Stepwise swaps in a nanobody against a bacterial carrier domain

The starting design was a 121-residue nanobody (VHH), modelled against a bacterial carrier domain-containing protein. The target sequence may represent just one domain of that protein.

Target sequence: MKDKVIEILKDNRPDIDDVENAELVEDGLLDSFDIVTLVSEFDKAFGISIDGADITPDNFNTVEAIVEMLKKNGAK

Starting nanobody: QVQLQESGGGLVQAGGSLRLSCTTSGFTDDPYVLSWFRQAPGEEREFVGAIISFAFFTDYADSVKGRFTISRDNAKNTFYLQMNSLKTEDTAVYYCARGVGLGGRTYEDVWGQGTQVTVSS

Predicted structure:
């Protein structure tokens, strides 16, 4: 799961260096347009529908936070 | 037809508060970003903040963080910009805009006509 999240992040934002260790939201690396795109890509990749209530700055701030949010929404 | 209309602008003293409204019509259920921009005389239009249509995810320009808050009321098809601790440099025409995703970035396809906010000292 983690490797696929990293792959999707790199595919959508190849300009972000060292995405695995980044604070994606706190450092201003992702904006609202990025989040909308990522939600769509994660839904497709994992066959889920992410709950809008879980789409928060904290849940998108790191790769680890994203992985935990995806698990909560039924991703494997 | 998709339309946006801002309202709630006016004259306010520095340190005061004002709430702008952006009423939407003709929108589908497709995801979008609702953004606020502002333009002072002689300046380029500048990003203020944004909210995702289907979630409570917001982002803001550094110059307004902690002072401005975006919210929505789906029952009224309206988004709000709550502006607190206003400064004279916040004086501008404020616009709301709809952004749609198209390979990731910054495409506003519909704009409101703008509402004037004037902050006096």
């Amino acid at each position: 799961m983690k490797d696929k999240v990293i792959e999707i992040l790199k595919d959508n934002r190849p300009d972000i260096d060292d995405v695995e260790n980044a604070e994606l939201v706190e450092d201003g690396l992702l904006d609202s347009f990025d989040i909308v795109t990522l939600v769509s890509e994660f839904d497709k990749a994992f066959g889920i529908s992410i709950d809008g209530a879980d789409i928060t700055p904290d849940n998108f701030n790191t790769v680890e936070a994203i992985v935990e949010m995806l698990k909560k929404n039924g991703a494997k | 037809q998709v339309q946006l209309q801002e309202s709630g602008g006016g004259l306010v003293q520095a340190g005061g508060s004002l709430r702008l409204s952006c009423t939407t019509s003709g929108f589908t259920d497709d995801p979008y970003v609702l953004s606020w921009f502002r333009q002072a005389p002689g300046e380029e239009r500048e990003f203020v903040g944004a909210i995702i249509s289907f979630a409570f995810f917001t982002d803001y320009a550094d110059s307004v963080k902690g002072r401005f808050t975006i919210s929505r009321d789906n029952a009224k098809n309206t988004f709000y910009l709550q502006m607190n601790s206003l400064k004279t440099e916040d004086t501008a025409v404020y616009y709301c805009a709809r952004g749609v995703g198209l390979g990731g970035r910054t495409y506003e396809d519909v704009w409101g006509q703008g509402t004037q906010v004037t902050v006096s000292s």

Residues are numbered sequentially along each chain, not by an antibody scheme. All structures and binding effects described here were predicted by computation, and none was measured in an experiment.

The nanobody sat on the target mainly through CDR2. Its I52 lay against target S32, I35 and V36, its F54 against target V36, V39 and I55, and its A55 against target G52 and I55. Binder F57 reached both helix and loop residues, while binder D59 hydrogen-bonded to target S32, including its backbone. From CDR1, V33 rested on target S32 and F33. Each step below made swaps in the parent, meaning the best nanobody up to that point.

1. R105Y replaced a CDR3 arginine that had no stable contact with the target. Predicted binding was unchanged, and the parent was kept. The tyrosine found no lasting partner either, so trading a positive charge for an aromatic ring apparently mattered little here.

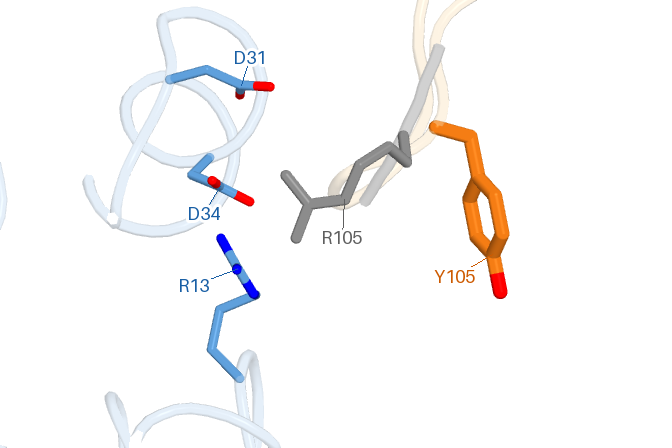
R105Y near target R13, D31 and D34, with the old side chain in gray, the new one in orange and target residues in blue. Dashes in these pictures mark polar contacts in a single prediction; the text counts only contacts that most of the models share.

2. R105K exchanged the same unengaged arginine for lysine, preserving the charge. The variant was level with the parent by the score, so arginine stayed. Lysine also made no steady contact, which suggested that this position contributed little in the starting design.

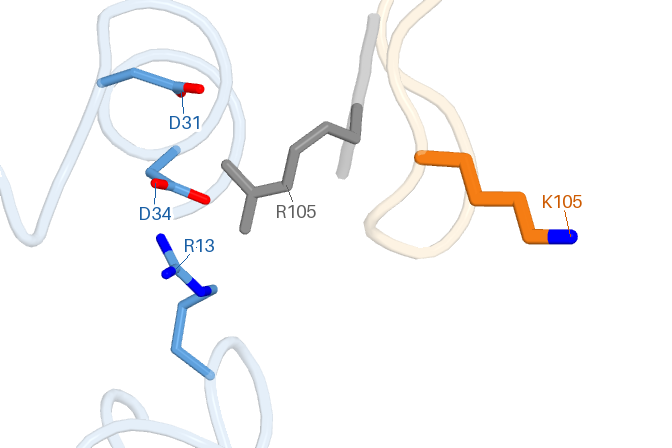
R105K, shown with target R13, D31 and D34.

3. F57I put a branched aliphatic side chain in place of the CDR2 ring that touched target V25, S32, I35, I55, T56 and P57. The swap was expected to hurt binding and was dropped. The variant could not be placed reliably on the target, leaving its contacts unknown. Isoleucine is hydrophobic too, but it probably lacked the reach and flat face to cover this patch.

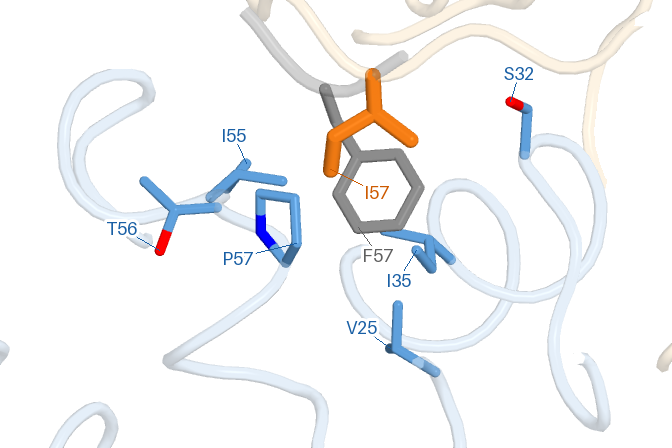
F57I among target V25, S32, I35, I55, T56 and P57.

4. F57V tried a still smaller side chain in place of that same ring. Predicted binding was reduced, and F57 remained. Again no dependable pose emerged, but the result fitted the idea that hydrophobic character alone was insufficient at this position.

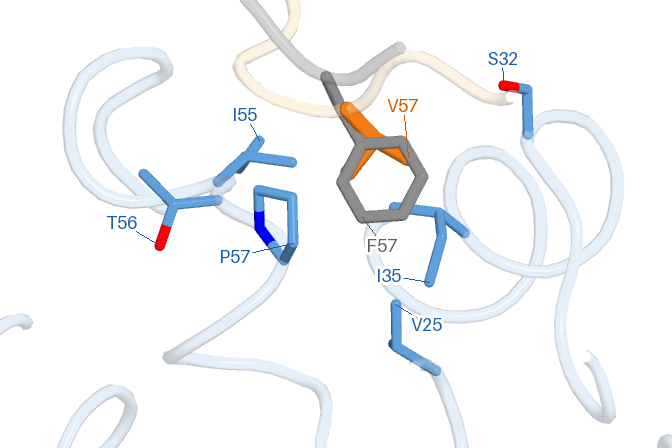
F57V laid onto the parent's pose, with target V25, S32, I35, I55, T56 and P57.

5. F54K+F56P+D109F changed two loops at once. In CDR2, F54 had rested on target V36, V39 and I55, and F56 had grazed target G52 and I55. In CDR3, D109 had no regular partner. The variant was superior by the score and became the parent. K54 only brushed target G52 and A53, but P56 settled against target A53 and T56, and both F109 and the existing binder Y107 now met target F33. Aromatic packing around F33, perhaps with a CDR2 stiffened by proline, may have outweighed the lost F54 contacts. No single swap could be credited.

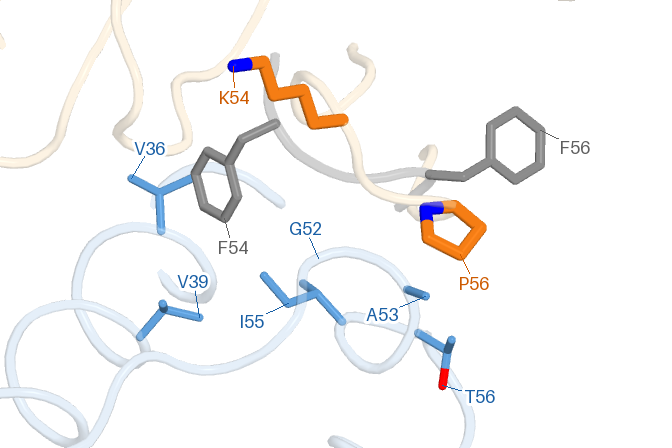
F56P and F54K, with target V36, V39, G52, A53, I55 and T56.

6. Y32N+D59L+R105T altered all three CDRs. Binder Y32 had lightly touched target V36, and D59 had hydrogen-bonded to target S32. In this parent, R105 formed a salt bridge with target D34 while lying against the like-charged target R13. The combination was far inferior by the score and was discarded. It gave no trustworthy pose. A leucine side chain cannot make the hydrogen bonds of aspartate, which made D59L a plausible cause, although the other swaps could have contributed.

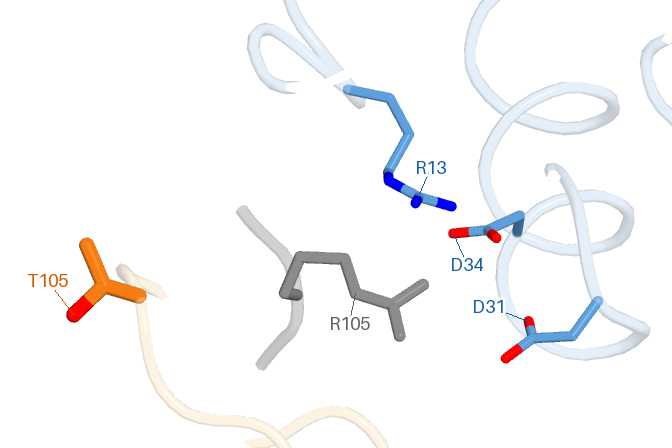
R105T laid onto the parent's pose, with target R13, D31 and D34.

7. P31L replaced a CDR1 proline that only skimmed target V36, V39 and I55. Predicted binding improved, and the swap was carried forward. Leucine packed against all three residues, the same hydrophobic patch that binder F54 had once covered. Its longer nonpolar side chain probably filled space that proline left open. The salt bridge from binder R105 to target D34 disappeared, so that pairing seemed dispensable.

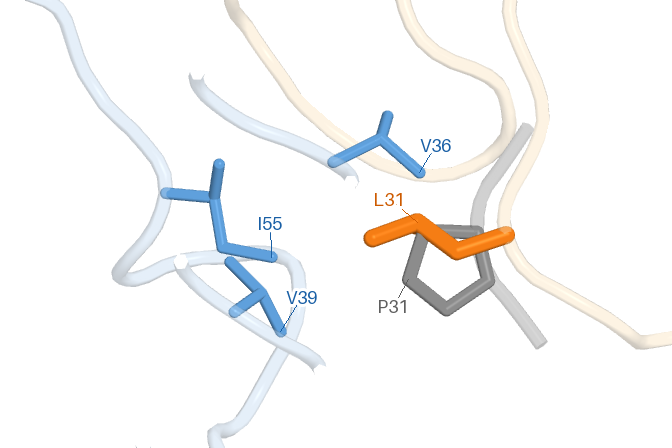
P31L beside target V36, V39 and I55.

8. V33Y+S35K+Y107L changed three binder residues around target F33. V33 had contacted it along with target S32 and V36, S35 had just reached it, and Y107 had leaned on it from CDR3. Predicted binding was sharply reduced, and the parent stood. With no reliable placement, the cause stayed uncertain. A bulky tyrosine and a charged lysine might have crowded the target's ring just as it lost an aromatic neighbor.

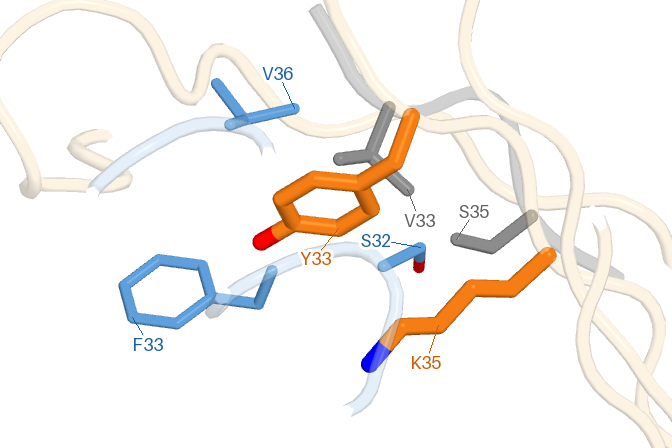
V33Y and S35K, with target S32, F33 and V36.

9. L31V shortened the CDR1 side chain that covered target V36, V39 and I55. This variant was inferior by the score, so leucine was retained. Valine held only target I55, and binder P56 also lost its packing against target A53 and I55. Like proline before it, valine seemed too short to span the patch.

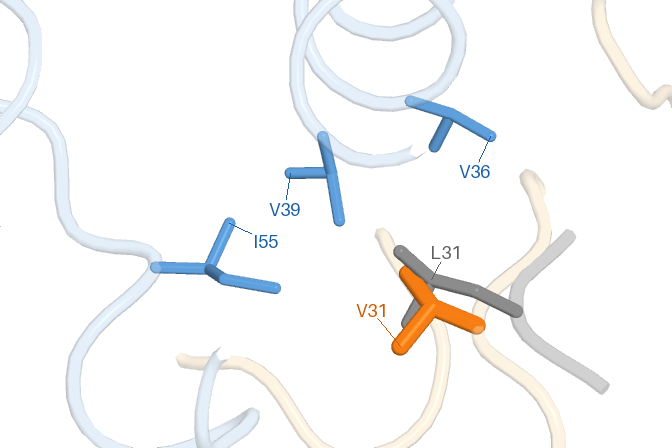
L31V beside target V36, V39 and I55.

10. L31A+A55M+P56Y trimmed that same leucine and enlarged two CDR2 residues. Binder A55 had touched target I55, and P56 had touched target A53, I55 and T56. Together the swaps were expected to hurt binding badly, and none was kept. The model could not settle on a pose. Lost reach at binder position 31 would agree with step 9, but crowding against the target's loop was also possible.

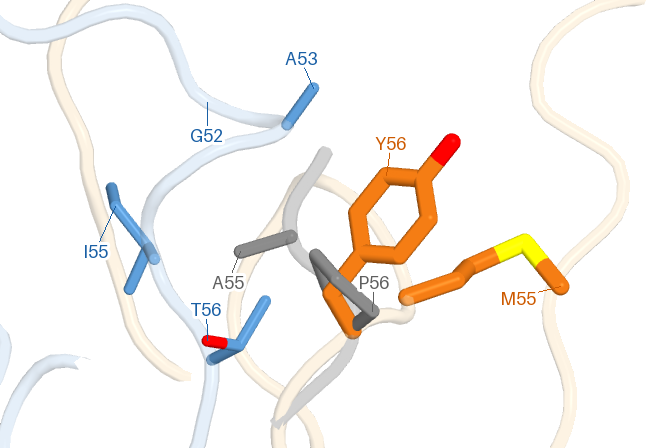
P56Y and A55M, with target G52, A53, I55 and T56.

11. A55Y+P56L+Y107W enlarged the two CDR2 residues that shared target I55, as well as the CDR3 tyrosine on target F33. By the score it was far inferior to the parent, which stayed in place. No contacts could be assigned with confidence. This step and the previous one both added bulk at binder positions 55 and 56, hinting at limited room there, though neither tested those swaps alone.

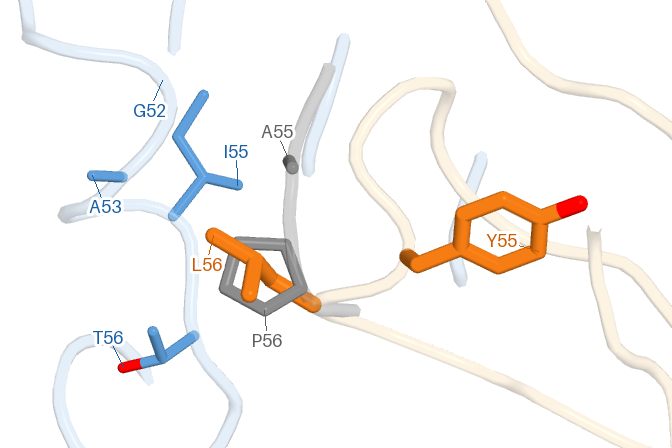
P56L and A55Y, with target G52, A53, I55 and T56.

12. F57S substituted a small polar residue for the ring that now lay on target V25, S32, I35, T56 and P57. Predicted binding was reduced, and phenylalanine was kept. Serine made only glancing contact with target S32, I35, I55 and P57. Binder P56 also lost target I55, and binder D59 lost a hydrogen bond to target S32. Taken with the isoleucine and valine results, this suggested that the large ring filled the site and may have steadied its CDR2 neighbors.

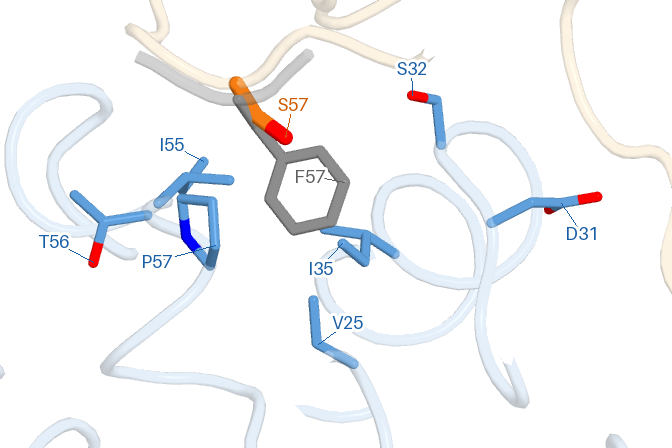
F57S among target V25, D31, S32, I35, I55, T56 and P57.

13. G101L added a side chain at a CDR3 position with no persistent target contact. The swap was expected to help binding, and it entered the parent. Leucine itself only grazed target V36, T37 and S40. However, binder Y107 gained packing on target V36 and a hydrogen bond to the backbone of target T37, while binder L31 gave up target V36. The benefit may therefore have been indirect, with the replacement of a flexible glycine shifting how CDR3 met the helix.

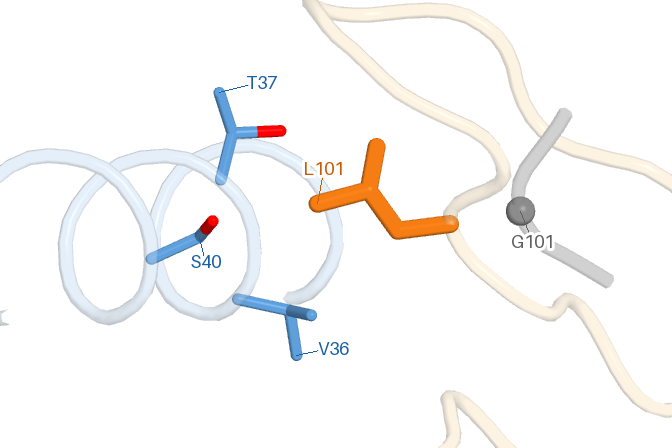
G101L near target V36, T37 and S40.

14. D30G+G99A+Y107H combined one CDR1 swap with two in CDR3. Neither D30 nor G99 had steadily touched the target, whereas Y107 had packed on target F33 and V36 and hydrogen-bonded to target F33 and T37. The variant proved superior by the score and became the parent. G30 remained unengaged, but A99 now met target F33. H107 kept the packing and the hydrogen bonds to the target's F33 backbone and T37 side chain, losing the one to the T37 backbone. Binder F47, in the framework, also gained target F33, and binder R105 gained target T37. A closer enclosure of F33 was a likely reason, although the three swaps were not separated.

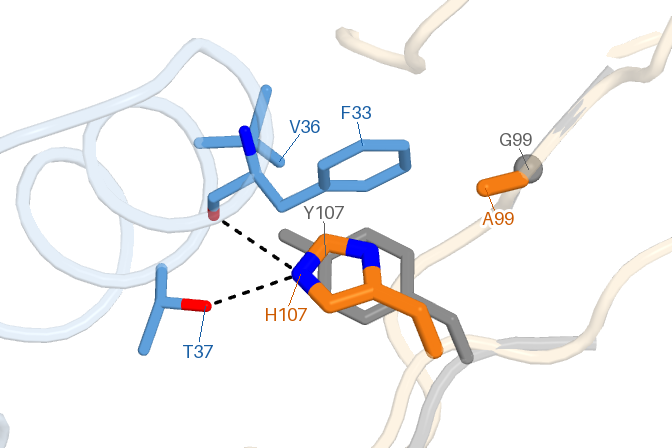
Y107H and G99A, with target F33, V36 and T37.

15. G103A added a methyl group to a CDR3 glycine that had no stable partner. Predicted binding stayed about the same, and the swap was not adopted. Alanine made no steady contact itself. Elsewhere, binder L101 packed on target T37 and binder R105 formed a salt bridge with target E41, while binder D59 came near the like-charged target D31. These shifts may have cancelled out or simply been minor.

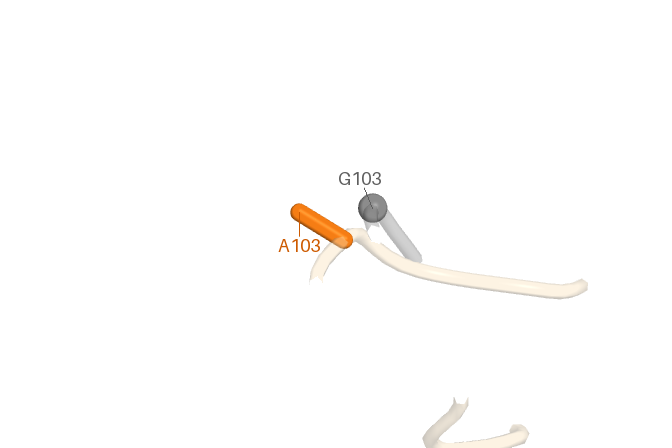
G103A, with no target residue close enough to be drawn.

16. D29P replaced a CDR1 aspartate that did not engage the target. By the score it was neither superior nor inferior, so the parent was retained. Proline stayed out of the interface too, which probably explained why losing a charge and restricting the backbone had little effect.

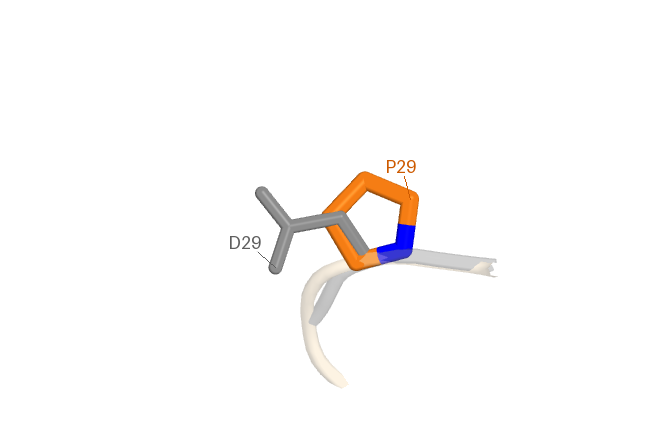
D29P, with no target residue within drawing range.

17. G104R placed a long, positive side chain on a CDR3 glycine that had faintly touched target T37 and E41. Predicted binding was essentially unchanged, and glycine stayed. The arginine formed salt bridges with target D11 and E41. Binder R105 also paired with target D11 but lost its packing on target T37. The new charge pairs may only have repaid that loss and the cost of shedding water and ordering flexible side chains.

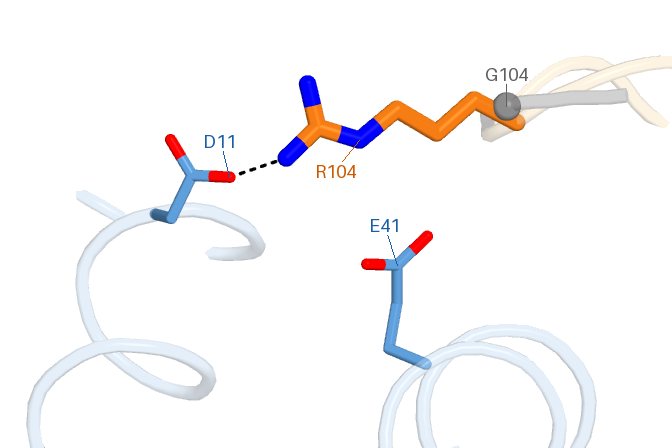
G104R with target D11 and E41.

The best design overall was the one made in step 14, carrying D30G+P31L+F54K+F56P+G99A+G101L+Y107H+D109F. It was far superior to the starting nanobody by the score, and its interface was predicted with confidence.

Final nanobody: QVQLQESGGGLVQAGGSLRLSCTTSGFTDGLYVLSWFRQAPGEEREFVGAIISKAPFTDYADSVKGRFTISRDNAKNTFYLQMNSLKTEDTAVYYCARAVLLGGRTHEFVWGQGTQVTVSS

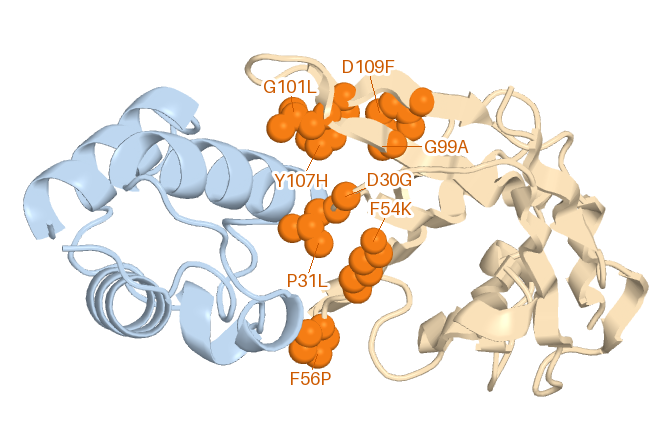
The whole final complex, with the target in pale blue, the binder in pale orange and side chains that differ from the start as orange spheres.

For this target, the predictions favored a binder that surrounds target F33 with rings and small nonpolar side chains. In the final nanobody these were V33, framework F37 and F47, and CDR3 residues A99, H107 and F109. The predictions also favored phenylalanine at binder position 57, spanning target V25, I35 and nearby residues, and leucine at binder position 31, long enough to reach target V39 and I55. Binder I52 added hydrophobic packing on the helix, and the compact binder A55 and P56 fitted around target I55. Leucine was preferred to glycine at binder position 101, possibly through loop shape. Hydrogen bonds ran from binder D59 to target S32, from binder H107 to target F33 and T37, and from binder R105 to target N12.

The clearest changes to avoid were smaller side chains at binder positions 57 and 31, since single swaps at both reduced predicted binding. Added bulk at binder positions 33, 55 and 56, a charge at 35 and removal of D59 were disfavored only within combinations, so those warnings are less certain. Extra salt bridges from CDR3 brought no predicted gain, and the model appeared to reward well-fitted hydrophobic packing more than added charge.